# Side-chain changes in a nanobody against a DUF86 protein

The target was a bacterial DUF86 domain-containing protein, possibly a single domain of it. The site was a largely helical surface that mixed charged and hydrophobic residues, next to a loop rich in aromatic rings. All structures and binding outcomes here were computed, not measured.

Target sequence: MKSDREFLRHIIDEIQFVMRETRGLTFDAFMKDEKLKRACTRSLEIIGEASKNLSAGLKKRHKDVQWKKLAGMRDKIIHFYFGVNWDIVWDVIEKRLPDLKDKVEKILQEEDGLKQGIARP

Starting nanobody: DVQLVESGGGLVQPGGSLRLSCAYSGSINKHSIFDWYRQAPGKERELVAGILYSRRQKADSTNYADSVKGRFTISRDSAKNTVYLQMNSLKPEDTAVYYCNAEVWDGYDSDDYWGQGTQVTVSS

Numbering runs sequentially along each chain and follows no antibody scheme. In the starting model, the binder's CDR3 lay against target K69, K76, I88 and R96, CDR2 met target F27, F82 and D87, and the framework reached target Y81. Each variant was built on the best design so far, called the reference.

## G107Q, D109E and D112W

With G107Q, D109E and D112W in CDR3, predicted affinity fell. Binder G107 had only grazed the target, but D109 had rested on target K69 and K76, and D112 had formed a salt bridge with K76. Tryptophan cannot supply that charge, which may have mattered. The variant had no reliable pose, and the reference stayed.

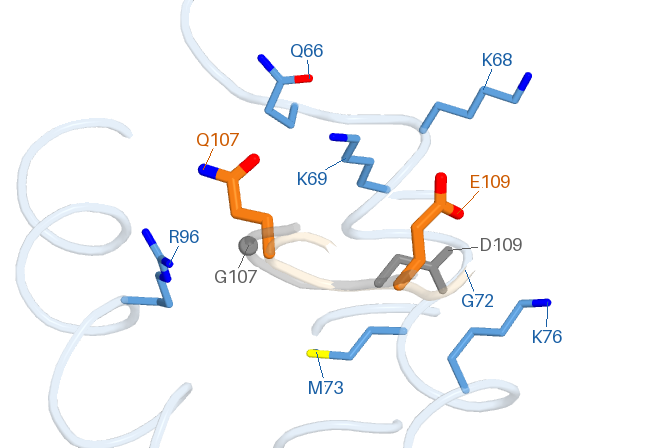
D109E and G107Q near target K69, K76 and R96, with old side chains gray, new ones orange and target residues blue. Dashes in these pictures mark polar contacts in a single prediction; the text goes by what most predictions agree on, which may be fewer bonds.

## H31K, S54Y and R55G

The predicted effect of H31K, S54Y and R55G was weaker binding. Binder H31 had touched target I88, S54 had brushed D87, and R55 had lain against F27 and D87 with a backbone hydrogen bond to the latter. Glycine removed a contacting side chain, a plausible cost, but no dependable model emerged to show which change mattered.

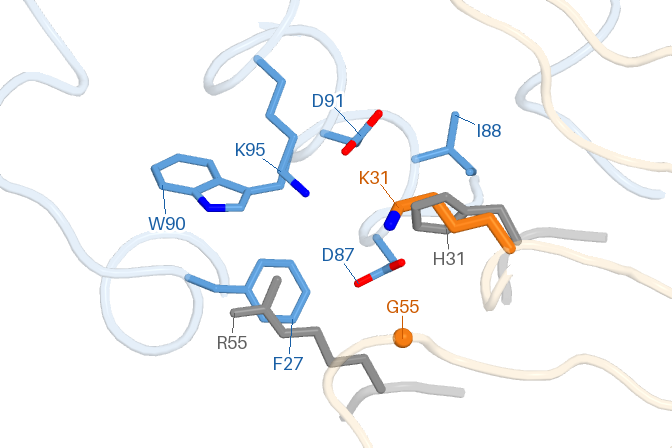
H31K and R55G with target F27, D87, I88 and D91.

## L52F and D106H

The binder was altered by L52F and D106H, and its predicted grip loosened greatly. L52 in CDR2 had leaned on target F82, while D106 in CDR3 had paired with target K69. Crowding by the new phenyl ring or loss of the negative charge could have been responsible. The pose was too uncertain to tell.

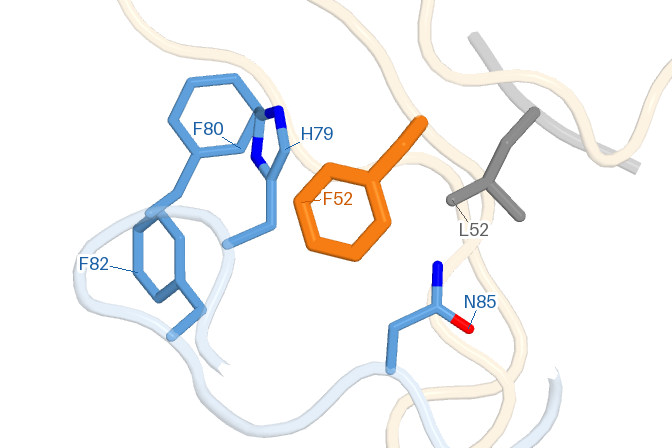
L52F beside target H79, F80, F82 and N85.

## W105V

With W105V alone, the computed interface was far worse than the reference's. This CDR3 tryptophan had spanned target K76, I77 and I88, and its replacement left no trustworthy pose. Valine is also hydrophobic but much smaller, so the breadth of the indole ring was probably what this surface needed.

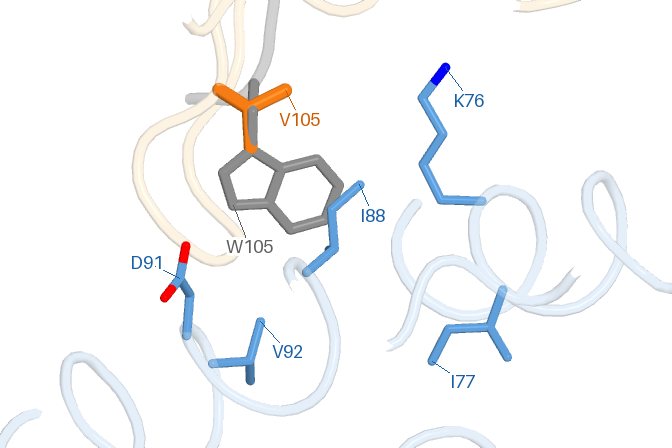
W105V among target K76, I77, I88 and V92.

## H31Y, I33V and E103G

Given H31Y, I33V and E103G, the binder was expected to bind less well. In CDR1, H31 had contacted target I88 and I33 had skimmed F82 and N85, while E103 in CDR3 had no consistent partner. The variant could not be placed with confidence, and these few contacts did not explain the decline.

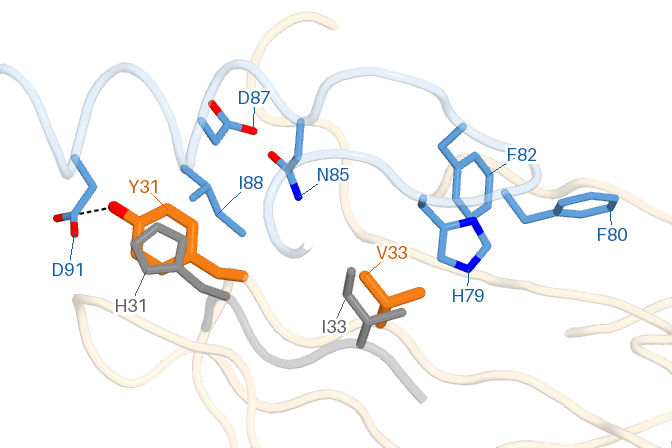
H31Y and I33V near target F82, N85 and I88.

## I51R, S54G and E103R

Putting in I51R, S54G and E103R lowered predicted affinity. Binder I51 and S54 had only grazed target F82 and D87, respectively, and E103 had held no steady contact. The new arginines added positive charge against a site already bearing lysines, but without a reliable pose, repulsion remained a guess.

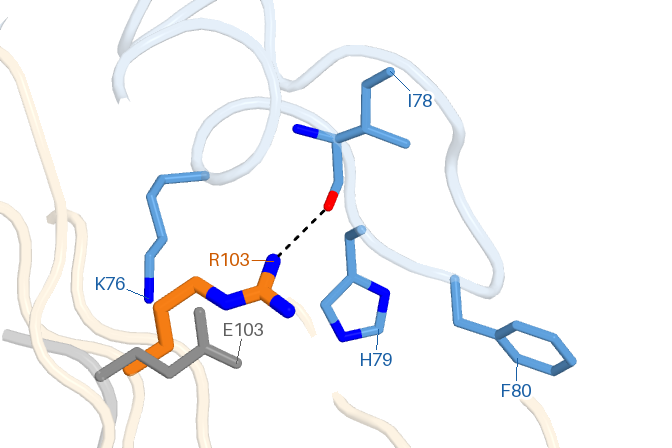
E103R near target K76, I78, H79 and F80.

## S110E

The computed effect of S110E was a reduction in binding. This CDR3 serine had lightly touched target K76. A glutamate might seem a natural partner for that lysine, yet no convincing pose resulted. Perhaps another acid was poorly tolerated among binder D109, D111 and D112. The starting design remained the reference.

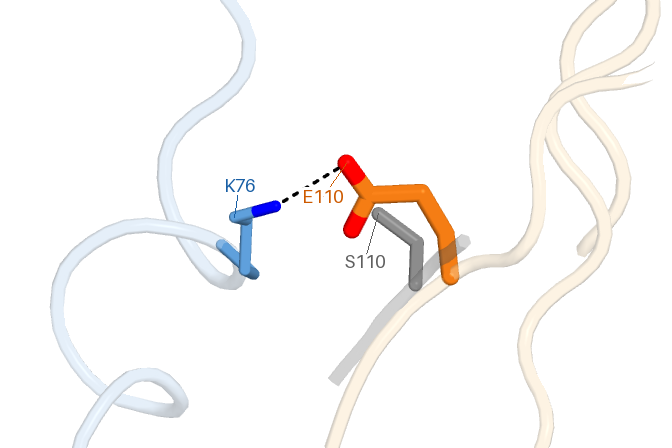
S110E beside target K76.

## R56Y and Q57R

R56Y and Q57R altered CDR2, and the predicted grip tightened. Binder R56 had only brushed target F27, M31 and D87. Y56 settled against F27, W90 and D91 and hydrogen-bonded to D91 and E94, a good use of a ring with a polar tip. Binder Q57 had lacked a stable contact, whereas R57 lay on target F27 and formed a salt bridge with D87.

Neighboring residues adjusted. Binder S54 gained a hydrogen bond to target D87, and R55 traded its F27 contact and backbone bond to D87 for a salt bridge with D91. The loop thus appeared better matched to this aromatic, acidic patch, though neither change could be credited separately. Both entered the new reference.

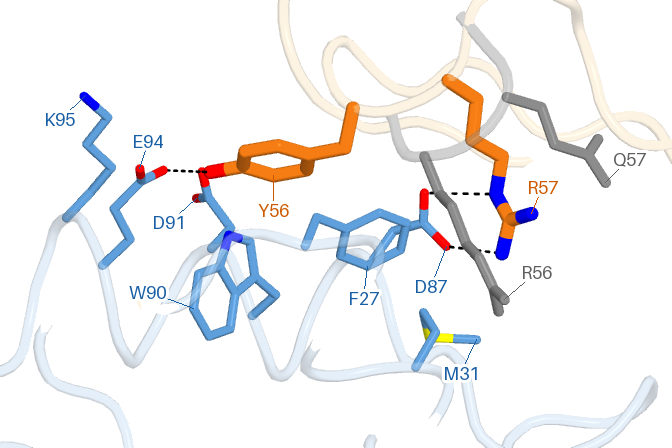
R56Y and Q57R with target F27, D87, W90, D91 and E94, the old binder laid onto the new pose.

## D106S and Y108S

With D106S and Y108S, the modelled interface was far poorer than the reference's. Binder D106 had formed a salt bridge with target K69, and Y108 had covered K69, L70, M73, V92 and R96. The serines gave up both a charge and a broad ring, either of which might explain the fall. No credible pose remained.

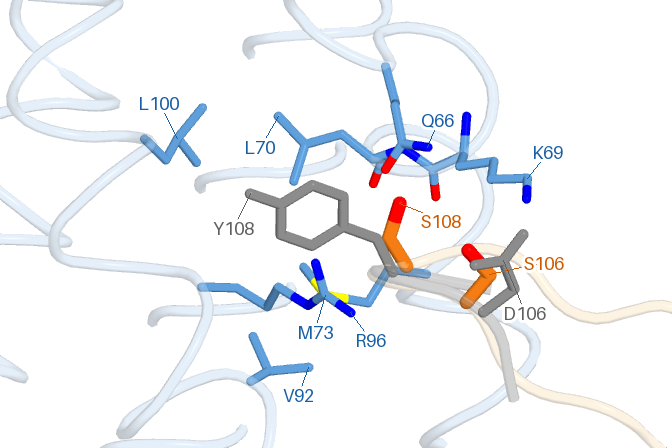
Y108S and D106S near target K69, L70, M73 and R96, the variant laid onto the earlier design's pose.

## H31I

Given H31I, the binder was predicted to bind better. In the reference, this histidine had touched target I88 and D91 and hydrogen-bonded to D91. Isoleucine lost that bond but rested on D87, I88 and D91, suggesting that a snug aliphatic fit was worth more here. Binder W105 gained a hydrogen bond to target D91 and contact with V92 while leaving K76, and binder Y108 drew away from target L70 and M73. H31I was carried forward.

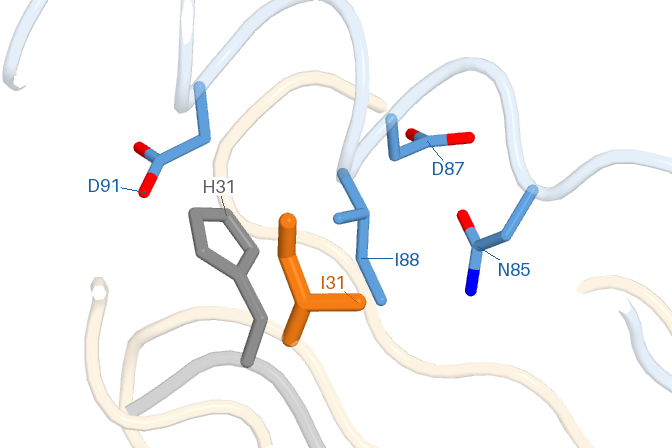
H31I against target D87, I88 and D91.

## Y108I

When Y108I went in, predicted affinity stayed about the same. In this reference, binder Y108 had only lain against target R96, with a backbone hydrogen bond to it. Isoleucine lost the bond but touched Q66, K69 and R96, apparently an even exchange. The reference kept its tyrosine.

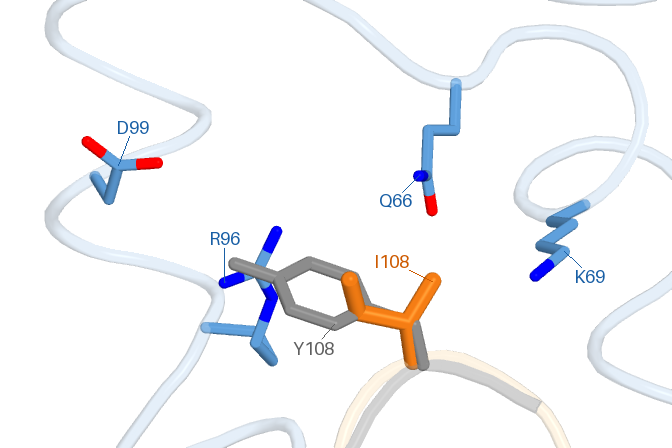
Y108I with target Q66, K69 and R96.

## L52M, S54G and G107L

The effect of L52M, S54G and G107L was a drop in predicted binding. Binder M52 kept the contact with target F82 and added N85, and L107 reached Q66 and R96 where glycine had made little contact. However, G54 lost the serine's hydrogen bond to target D87, and binder I31 came away from D87, I88 and D91. Those losses probably outweighed the gains, and the changes were discarded.

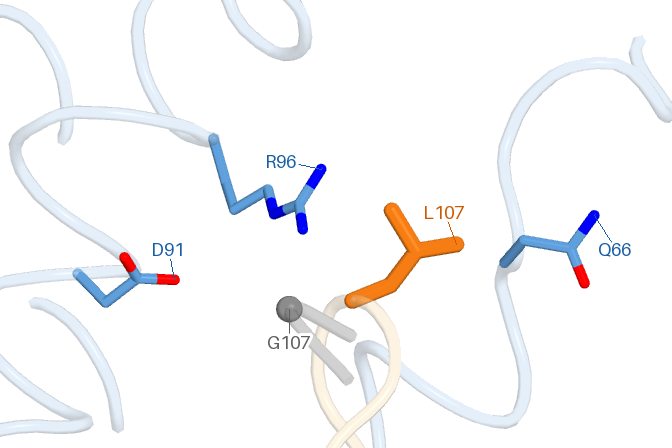
G107L near target Q66, D91 and R96.

## L52W and Y56P

The binder received L52W and Y56P, and its computed hold became much weaker. W52 left target F82, the leucine's partner, and hydrogen-bonded to D87. P56 still touched target F27 and W90 but lost the tyrosine's contact and hydrogen bond with D91. Proline lacks a hydroxyl and constrains the backbone, so it may have suited the loop poorly, though the bulky tryptophan could also have contributed.

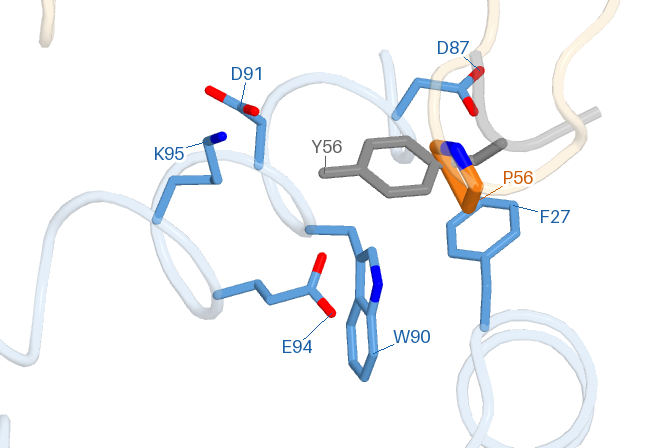
Y56P with target F27, W90, D91 and E94.

## S54N

For S54N alone, the predicted interface was far worse. The binder's serine had hydrogen-bonded to target D87, whereas asparagine touched F27 and D87 without that bond. Binder I31 also lost target D87 and I88, and Y56 slipped off D91, while R57 gained a salt bridge to D28. The larger side chain seemed to have disturbed a close fit shared by CDR1 and CDR2.

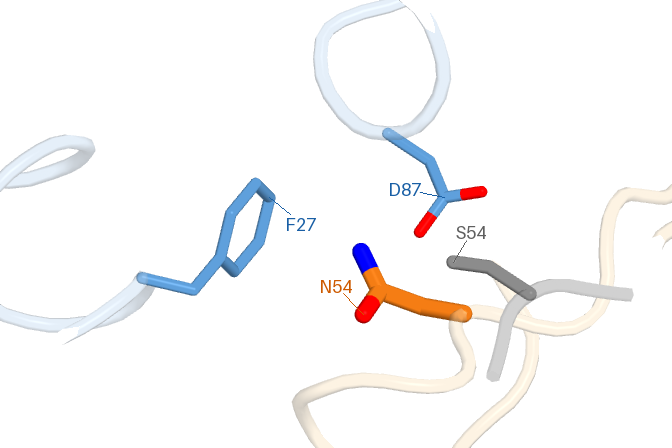
S54N beside target F27 and D87.

## S54N and D109Q

Given S54N together with D109Q, the binder was expected to bind far worse than the reference. Besides replacing the serine bonded to target D87, this neutralized an aspartate that had touched K69 and formed a salt bridge with K76. No reliable pose was found. Since S54N was already very costly alone, the part played by D109Q stayed unclear.

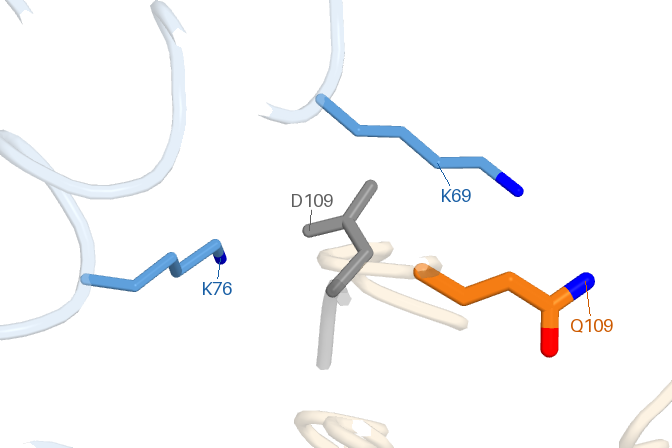
D109Q near target K69 and K76.

## I33M, S54Y and Y108N

With I33M, S54Y and Y108N introduced, predicted affinity fell sharply. Binder I33 had rested on target H79 and F82, S54 had bonded to D87, and Y108 had met R96. Tyrosine at 54 was suspect, given the result with the smaller asparagine, but the uncertain pose left the causes unresolved. The reference was unchanged.

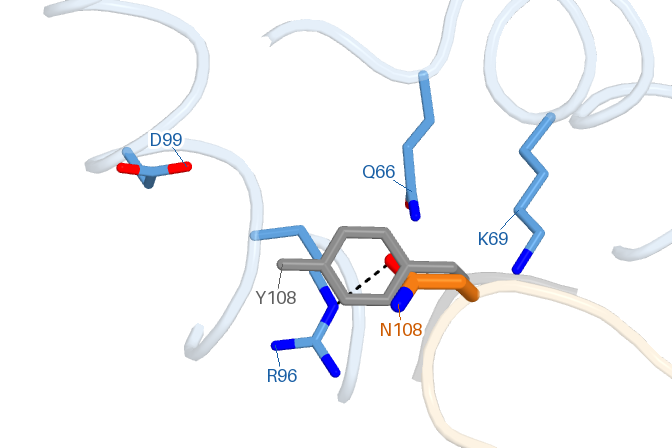
Y108N near target Q66, K69 and R96.

## G50L, G107Q and Y108W

The predicted effect of G50L, G107Q and Y108W was an improvement. Both glycines had scarcely met the target, but L50 now leaned on target F82 and Q107 on R96. Where binder Y108 had engaged only R96, W108 spread over Q66, K69, L70, M73, V92, R96, L97 and L100. Its large ring plausibly suited this hydrophobic patch with its rim of long polar side chains, although no variant isolated its contribution.

In the framework, binder Y37 gained contact with target F80, and Y64 gained a backbone hydrogen bond to Y81. Binder W105 returned to target K76 and lost its bond to D91. All three changes were kept.

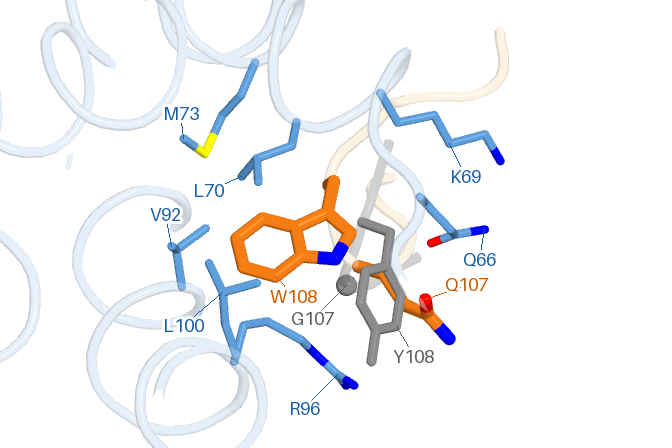
Y108W and G107Q with target L70, M73, V92, R96 and L100.

## The resulting design

The best design overall carried H31I, G50L, R56Y, Q57R, G107Q and Y108W. It was predicted to bind far better than the starting nanobody, with a confidently modelled interface.

Final sequence: DVQLVESGGGLVQPGGSLRLSCAYSGSINKISIFDWYRQAPGKERELVALILYSRYRKADSTNYADSVKGRFTISRDSAKNTVYLQMNSLKPEDTAVYYCNAEVWDQWDSDDYWGQGTQVTVSS

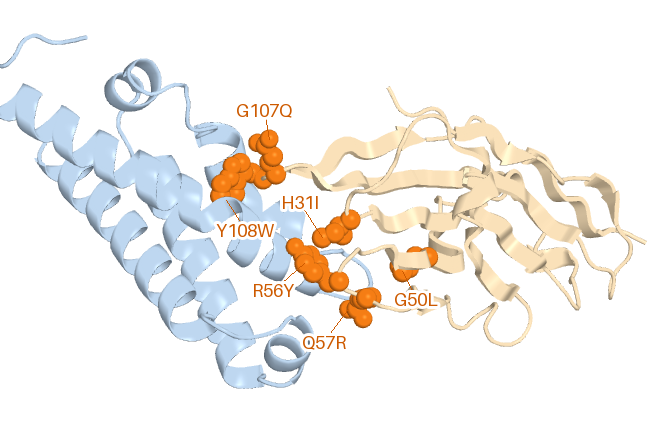
The whole final complex, with the target pale blue, the binder pale orange and side chains that differ from the start as orange spheres.

## What this target wants from a binder

The predictions favored large hydrophobic side chains in CDR3, with W105 over target K76, I88 and V92, and W108 over the patch around L70, M73 and L100. Beside them, binder D109 supplied a negative charge for target K76.

At the target's acidic patch, the models favored a small hydrogen-bonding serine at binder position 54, arginines at 55 and 57 for D91 and D87, and a tyrosine at 56 joining F27 and W90 to D91 and E94. Aliphatic residues suited the remaining surfaces, with binder I31 on target I88, and I33 and L50 on F82. The framework covered target F80 and Y81.

The predictions argued most clearly against shrinking binder W105 to valine, enlarging S54 to asparagine and adding a glutamate at 110. Variants with other replacements at 54, any tested replacement at 52 or 106, proline at 56, or small polar residues at 108 also fared worse. Those changes always came with others, so they are less certain warnings.